User: The target is a chromosome segregation ATPase from Paenibacillaceae.

Target sequence: MENLLQQILQEIQRLKEDVRQVNQNQLLLNENQHQMSHQINAIHQSVVRIEDGQPKDIFALLEKIHHNFLDKDAEIAALNKRVFRLETDIEKFNRQ

Starting minibinder sequence: SGKARQLRQESQELRQEAKGYFEEAMSAGREYQEKKKRAEEAGEDLDEEIAALRKQIKKALRKLVKTMEKLQKVVQQMIDLLEAMS

Modelled complex:
Amino acid sequence: MENLLQQILQEIQRLKEDVRQVNQNQLLLNENQHQMSHQINAIHQSVVRIEDGQPKDIFALLEKIHHNFLDKDAEIAALNKRVFRLETDIEKFNRQ
Amino acid sequence: SGKARQLRQESQELRQEAKGYFEEAMSAGREYQEKKKRAEEAGEDLDEEIAALRKQIKKALRKLVKTMEKLQKVVQQMIDLLEAMS
């Protein structure tokens, strides 16, 4: 009886962590989408500045975007790992 | 299923492609700045080379935007996958 109750409580804690991971991953993915939209807009403005013959700011802007993109690589890689793990957990639930 | 693995692989490929276009644009940008400086300081006529570099930078930046838009679609599919899981 008490061993079964302990197993149920451990299962509940596992589900709680899984829900927290889903919420965390959705937040990180949405932040990544927002950042990419900002970066795309900044690149569009940079192309306009090149065409207008005012390229002075473009390389400082590109360096900043490149640096931010490299920082995001590590976050996206960690996120991709978490998505893969969550898919495995959902396969367990769907095997009922 | 393999959907998460497929999306992970595709995002990694697109990120690597985007990094290549970033590096191409910055390399061409550094060369552009160097040649503009030479033209101004030495009075050299480098107009054709500078115009070619400007075109190269714009081409790399347009490829970068296209790759980032593809990556956004992959990231959206990951978001949709997590919503389907919850």

Every structure and binding verdict here comes from prediction, not measurement.

Binder R15 lies against target D73 and I76 and forms a salt bridge with D73. Would R15→G be a gain or a loss for binding?

Reply: A predicted loss, so the starting design remains the current lead. The variant cannot be placed reliably on the target, leaving its contacts unknown. Glycine cannot form the salt bridge and may also loosen the binder's first helix.

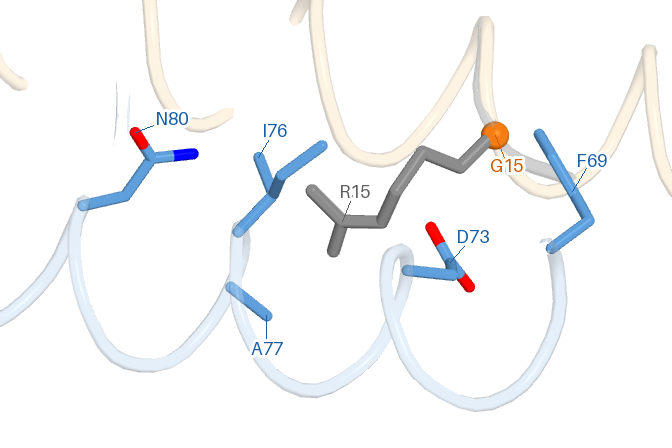
R15→G near target D73 and I76, with the old side chain in gray, the new residue in orange and target residues in blue. These views use one predicted model apiece and draw its polar contacts as dashes; the text goes by what most predictions agree on, which may be fewer bonds.

User: R15→Y puts an aromatic ring in place of that same arginine: keep or toss?

Reply: Toss; modelled binding worsens. Again no trustworthy bound arrangement emerges. Tyrosine is large but neutral, which suggests that bulk cannot stand in for arginine beside the acidic target D73.

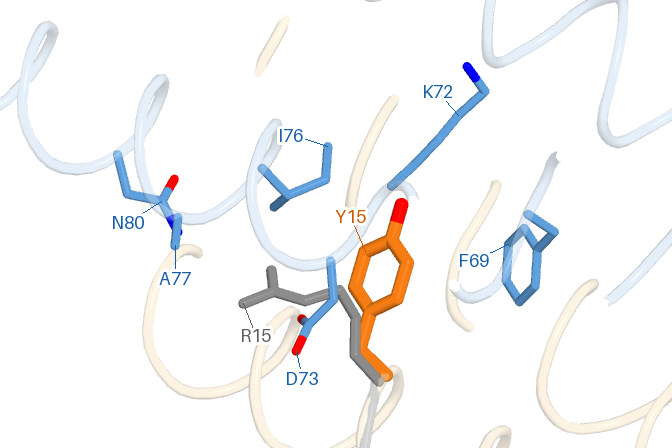
R15→Y, shown with target K72, D73 and I76.

User: Binder R54, in the second helix, touches target I50. Does the R54→Q variant bind more tightly than the current lead?

Reply: No, predicted binding is essentially unchanged, and R54 stays. Glutamine still meets target I50, while binder R8 picks up target F84. A fairly long neutral side chain seems to serve here as well as a charged one.

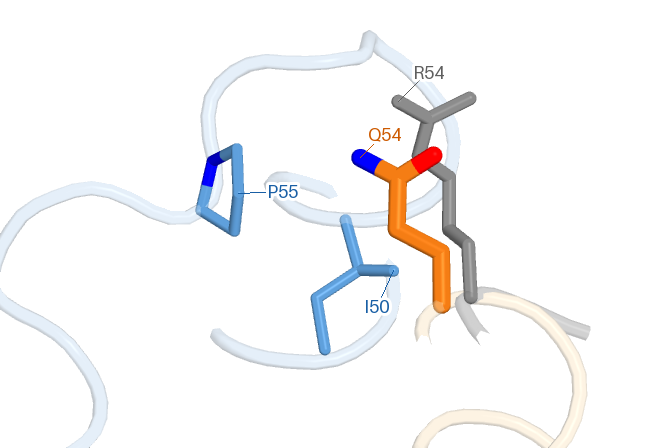
R54→Q beside target I50 and P55.

User: Binder K58 rests against target V47, I50 and E51. Suppose someone swaps in K58→V. Would that be an upgrade?

Reply: Yes, a large predicted upgrade, and this variant becomes the current lead. Valine touches the same target residues. Elsewhere, binder R15 gains target A77 and binder M26 and R30 gain target F59, while binder K19 loses target L70 and binder Y32 loses target P55 and F59. A compact nonpolar group probably suits the V47 and I50 patch better than lysine, whose charge is costly to bury even near E51.

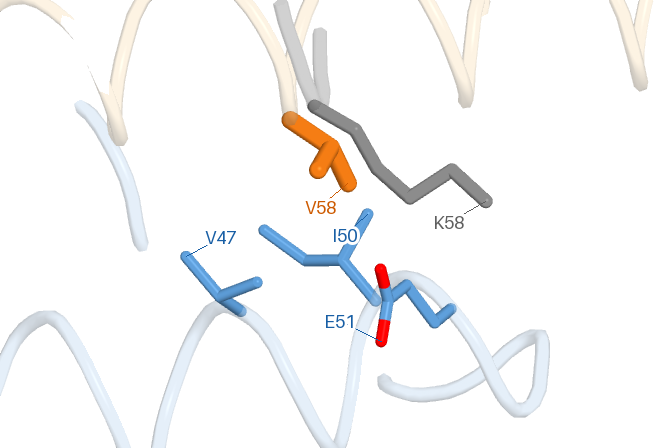
K58→V among target V47, I50 and E51.

User: In this lead, binder Q33 contacts target D57 and I58 and hydrogen-bonds to the I58 backbone. Would Q33→V be a gain or a loss?

Reply: A loss in computed binding, so Q33 is retained. Valine touches target F59 instead; binder M68 gains target Q39, and binder L71 loses target I76. The likely cost is the hydrogen bond, which valine's side chain cannot make.

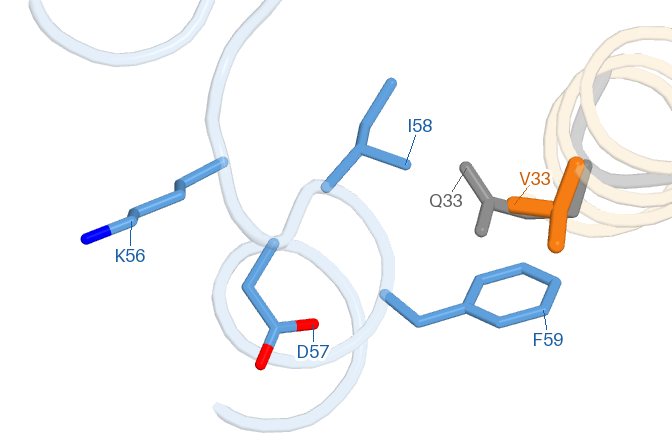
Q33→V near target D57, I58 and F59.

User: Binder R54 now lies along target I50 and E51, with a hydrogen bond to the I50 backbone. R54→S: keep or toss?

Reply: Toss; predicted binding worsens sharply. Serine only grazes target I50, and among other shifts, binder R15 loses target A77 and binder Y32 loses target I58. Since glutamine is tolerated in the starting design, lost reach is a likelier cause than lost charge.

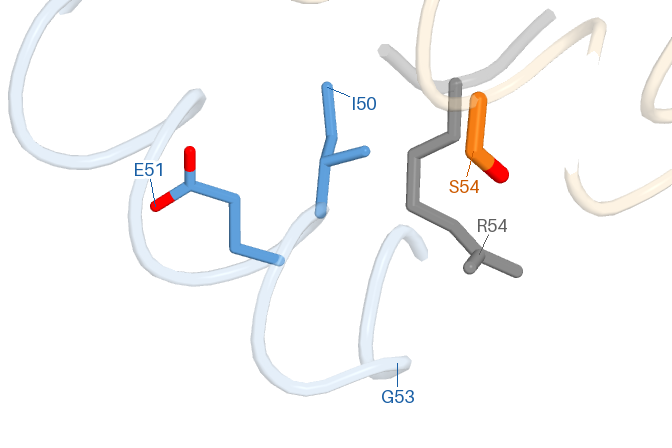
R54→S with target I50, E51 and G53.

User: Binder L71, in the second helix, sits against target M36 and I76. Does the L71→F variant bind more tightly than the current lead?

Reply: No; binding is predicted to be weaker, so leucine stays. Phenylalanine keeps the same partners, but distant contacts change, including a lost hydrogen bond from binder S1 to target E87. The larger ring may nudge the helices out of position, though the local contacts offer no clear explanation.

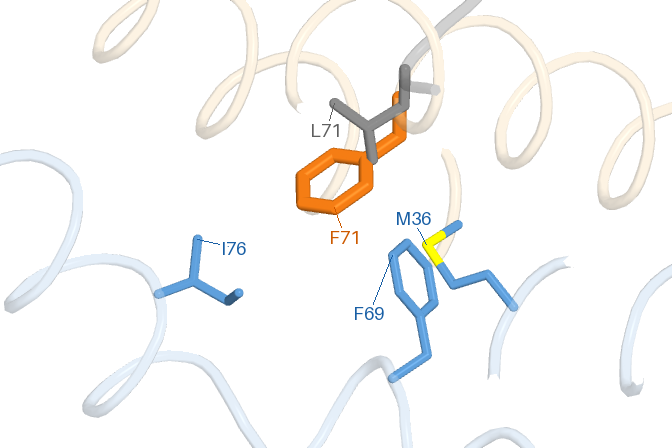
L71→F beside target M36, F69 and I76.

User: Suppose Q33→I replaces the binder glutamine that touches target D57 and bonds to the I58 backbone. Would that be an upgrade?

Reply: No, a predicted downgrade, and the lead stands. Like valine, isoleucine meets target F59 and gives up the hydrogen bond. Binder K19 also loses its salt bridge to target D73, and binder I57 parts from target I50 and I58. Branched nonpolar side chains appear to be poor substitutes for the flexible amide.

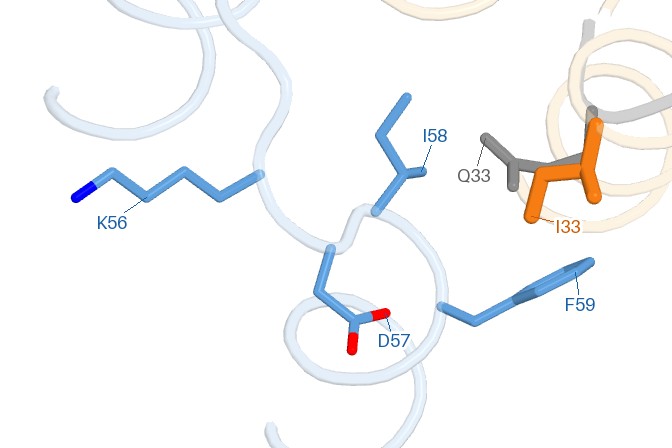
Q33→I alongside target D57, I58 and F59.

User: Binder R30, in the first helix, leans on target F59. Would R30→F be a gain or a loss?

Reply: Neither one, by prediction, so R30 remains. Phenylalanine also contacts target F59, while binder L64 loses target I43. The ring apparently offers no more than arginine's long side chain already does.

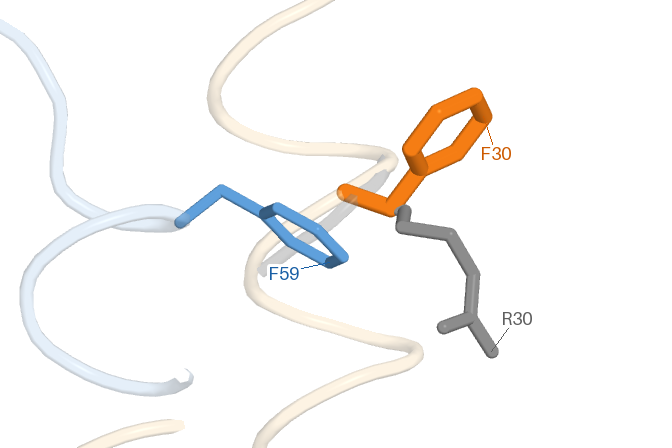
R30→F next to target F59.

User: Binder F22, in the first helix, nestles against target I65, H66 and F69. F22→H: keep or toss?

Reply: Toss; computed binding worsens. Histidine keeps target I65 and H66 and hydrogen-bonds to the backbone of target L62, but loses F69. The salt bridge from binder K19 to target D73 also disappears. These losses may outweigh the new bond.

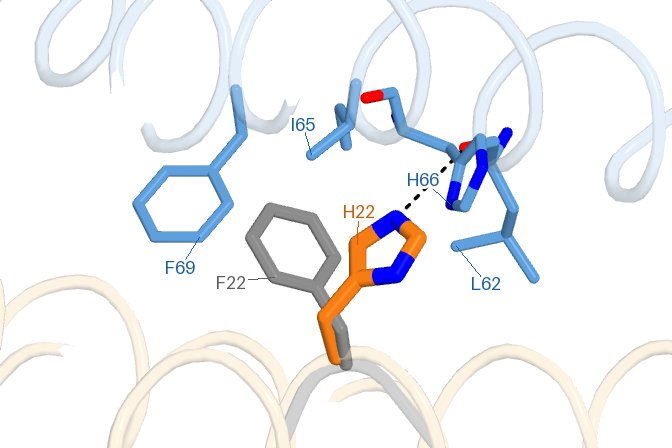
F22→H among target L62, I65, H66 and F69.

User: Binder R15 now touches target D73, I76 and A77, with its salt bridge to D73 intact. Does the R15→K variant bind more tightly than the current lead?

Reply: No; predicted binding is far weaker, and arginine stays. Lysine preserves the salt bridge but loses the close fit against target D73, I76 and A77. Positive charge alone seems insufficient; arginine's extra reach and broad, flat tip probably matter too.

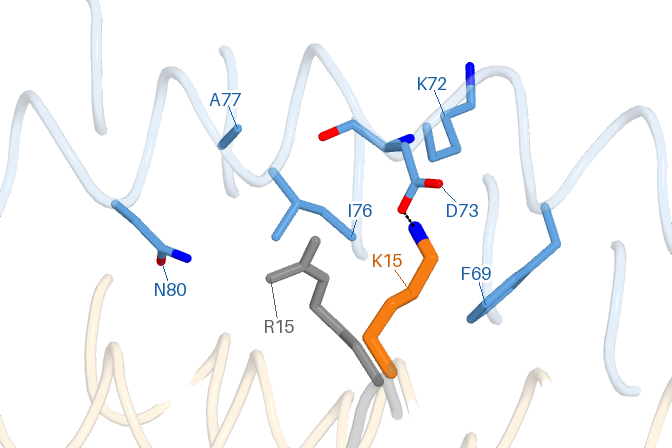
R15→K near target D73, I76 and A77.

User: Suppose F22→D puts a small acid in place of the binder ring that meets target I65, H66 and F69. Would that be an upgrade?

Reply: Yes, a predicted upgrade, and the current lead becomes F22→D/K58→V. Aspartate gives up target I65 but hydrogen-bonds to H66 and stays against both H66 and F69. Binder K19 also gains target F69. Unlike histidine at this position, aspartate adds a polar bond while preserving the F69 contact, which may explain the difference.

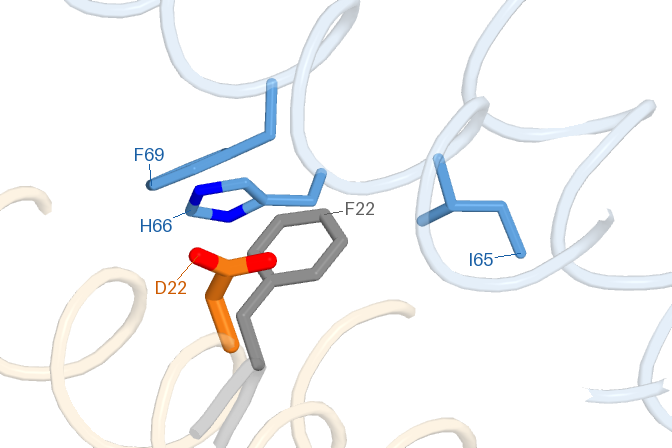
F22→D with target I65, H66 and F69.

User: Binder M85, at the end of the second helix, touches target L86. Would M85→A be a gain or a loss?

Reply: Neither one in the predictions, so the lead keeps M85. Alanine still reaches target L86, and binder Q76 settles against target Q33. Methionine's extra length appears dispensable at this edge of the interface.

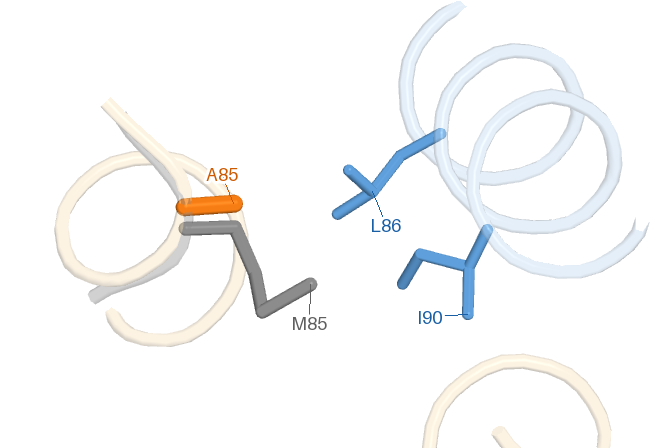
M85→A beside target L86 and I90.

User: Nearby, binder L81 only brushes target V83. L81→F: keep or toss?

Reply: Either; modelled binding is about the same, and L81 stays. Phenylalanine meets target E87, while binder M78 loses target N80. A nonpolar ring probably gains little from an acidic neighbour.

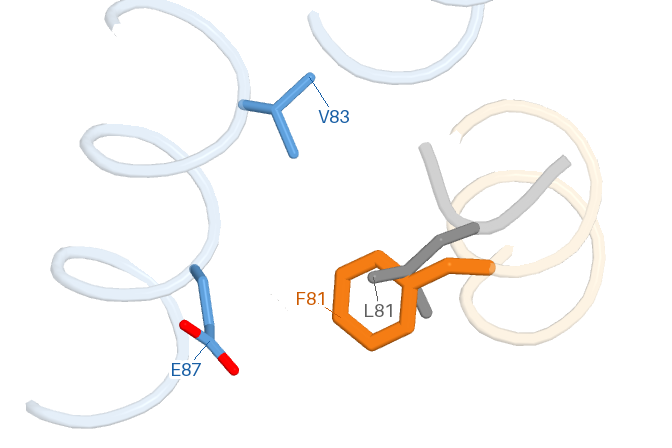
L81→F near target V83 and E87.

User: Binder R5, early in the first helix, makes only glancing contact with target E87. Does the R5→Y variant bind more tightly than the current lead?

Reply: No, computed binding is essentially unchanged, so it is not carried forward. Tyrosine and binder A4 both gain target F84, but binder R8 loses it. This looks like an exchange of partners around the same ring.

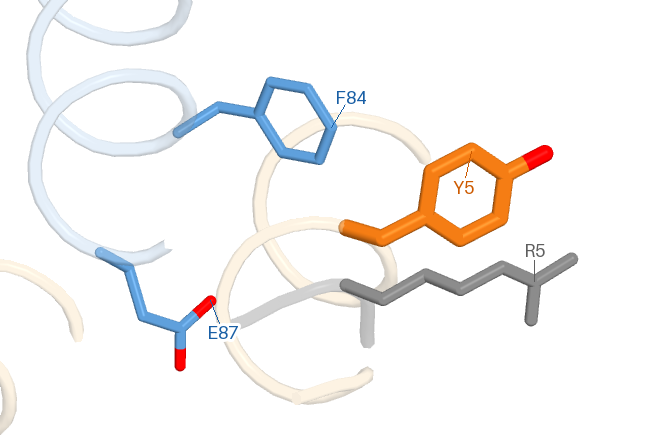
R5→Y with target F84 and E87.

User: In this lead, binder R15 pairs with target D73 and lies against I76 and A77. Suppose someone swaps in R15→Y here. Would that be an upgrade?

Reply: No, a large predicted downgrade, and R15 is retained. Tyrosine contacts target F69, D73 and I76 but forms no salt bridge. Along the second helix, binder L61, L71 and L82 lose target I65, I76 and V83 respectively, although other contacts form. Together with the glycine and lysine variants, this suggests that the site needs both charge and close packing.

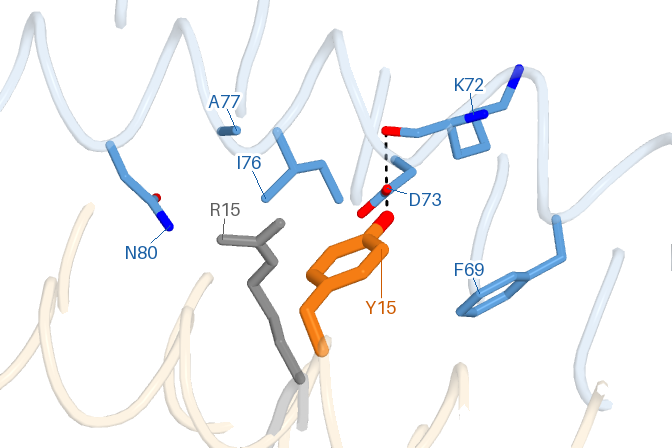
R15→Y among target F69, D73 and I76.

User: Would R5→H, replacing the binder arginine that skims target E87, be a gain or a loss?

Reply: Neither one, as modelled, and the lead is unchanged. Histidine hardly reaches target F84 and E87, so one marginal contact seems to give way to another.

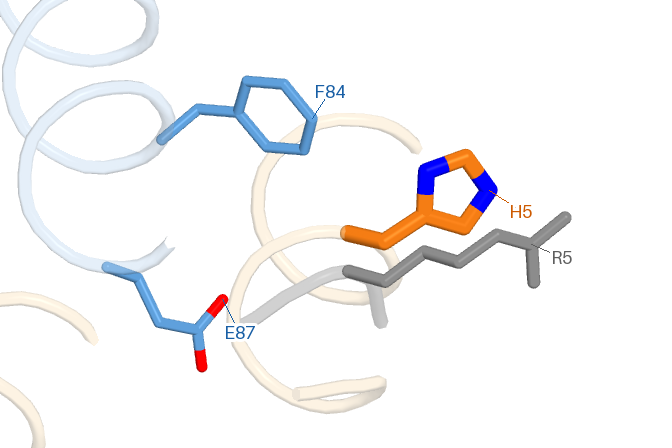
R5→H near target F84 and E87.

User: R5→Q puts a neutral amide at that same binder position, just within reach of target E87: keep or toss?

Reply: Either; expected binding is about the same, so R5 stays. Glutamine rests on target F84, while binder V75 gains target L29 and binder L71 loses target M36. The similar results for such different side chains suggest that position 5 contributes little.

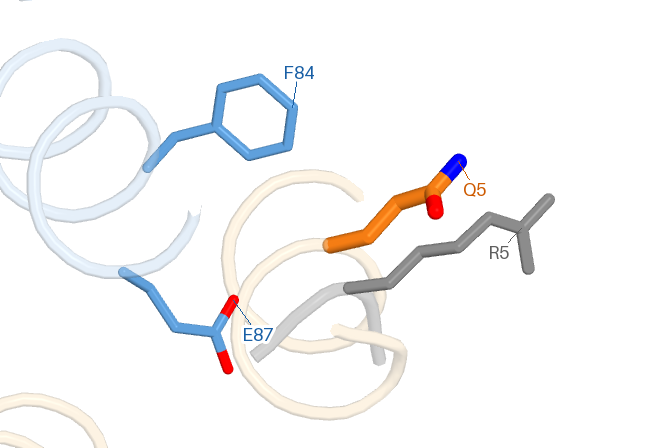
R5→Q beside target F84 and E87.

User: Binder L64, midway along the second helix, touches target F69. Does the L64→F variant bind more tightly than the current lead?

Reply: Yes, it is predicted to bind more tightly and becomes the current lead. Phenylalanine keeps target F69 and also reaches I43 and I65. Binder V65 gains target I40 and binder E69 hydrogen-bonds to target H44, although binder L61 loses target I43. The larger ring probably fills the nonpolar groove between the target's helices more fully.

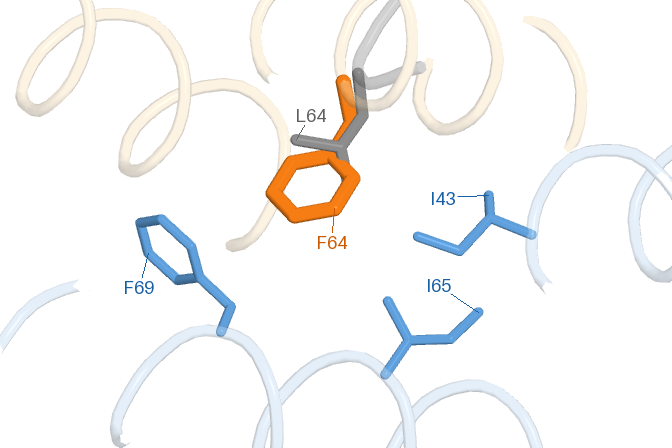
L64→F among target I43, I65 and F69.

User: Which variant ranks best overall?

Reply: F22→D/K58→V/L64→F, which has a confidently modelled interface and is predicted to bind far better than the starting design.

Its sequence: SGKARQLRQESQELRQEAKGYDEEAMSAGREYQEKKKRAEEAGEDLDEEIAALRKQIVKALRKFVKTMEKLQKVVQQMIDLLEAMS

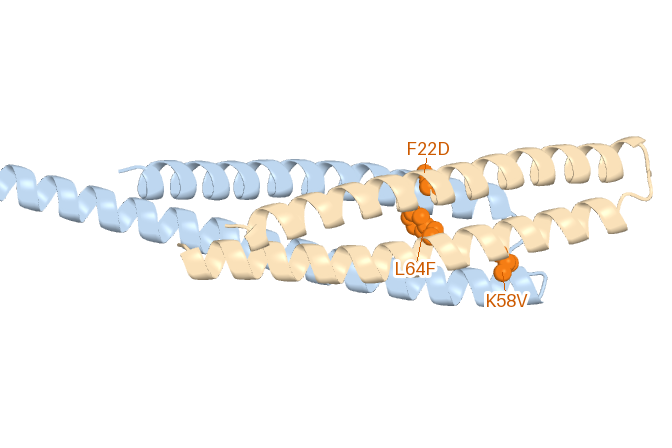
The whole final complex, with the target in pale blue, the binder in pale orange and the side chains that differ from the start as orange spheres.

User: What does this target want from a binder?

Reply: The predictions favor well-fitted nonpolar side chains along the binder's second helix: compact valine at 58 against target I50, and phenylalanine at 64 spanning target I43, I65 and F69. Position 54 appears to need enough length to reach target I50, as arginine or glutamine provides.

On the first helix, they favor arginine at 15, pairing with target D73 while covering I76 and A77, and aspartate at 22, bonding to target H66 beside F69. Glutamine is preferred at 33, although its backbone hydrogen bond is absent from the final model, so the reason is uncertain. Binder positions 5, 30, 81 and 85 are indifferent to the replacements tried.

The predictions argue against glycine, tyrosine or even lysine at binder position 15, histidine at 22, valine or isoleucine at 33, serine at 54 and lysine at 58. Added bulk is favored where it reaches more nonpolar surface, as at 64, whereas the same leucine-to-phenylalanine replacement at 71 finds no new partner and weakens predicted binding.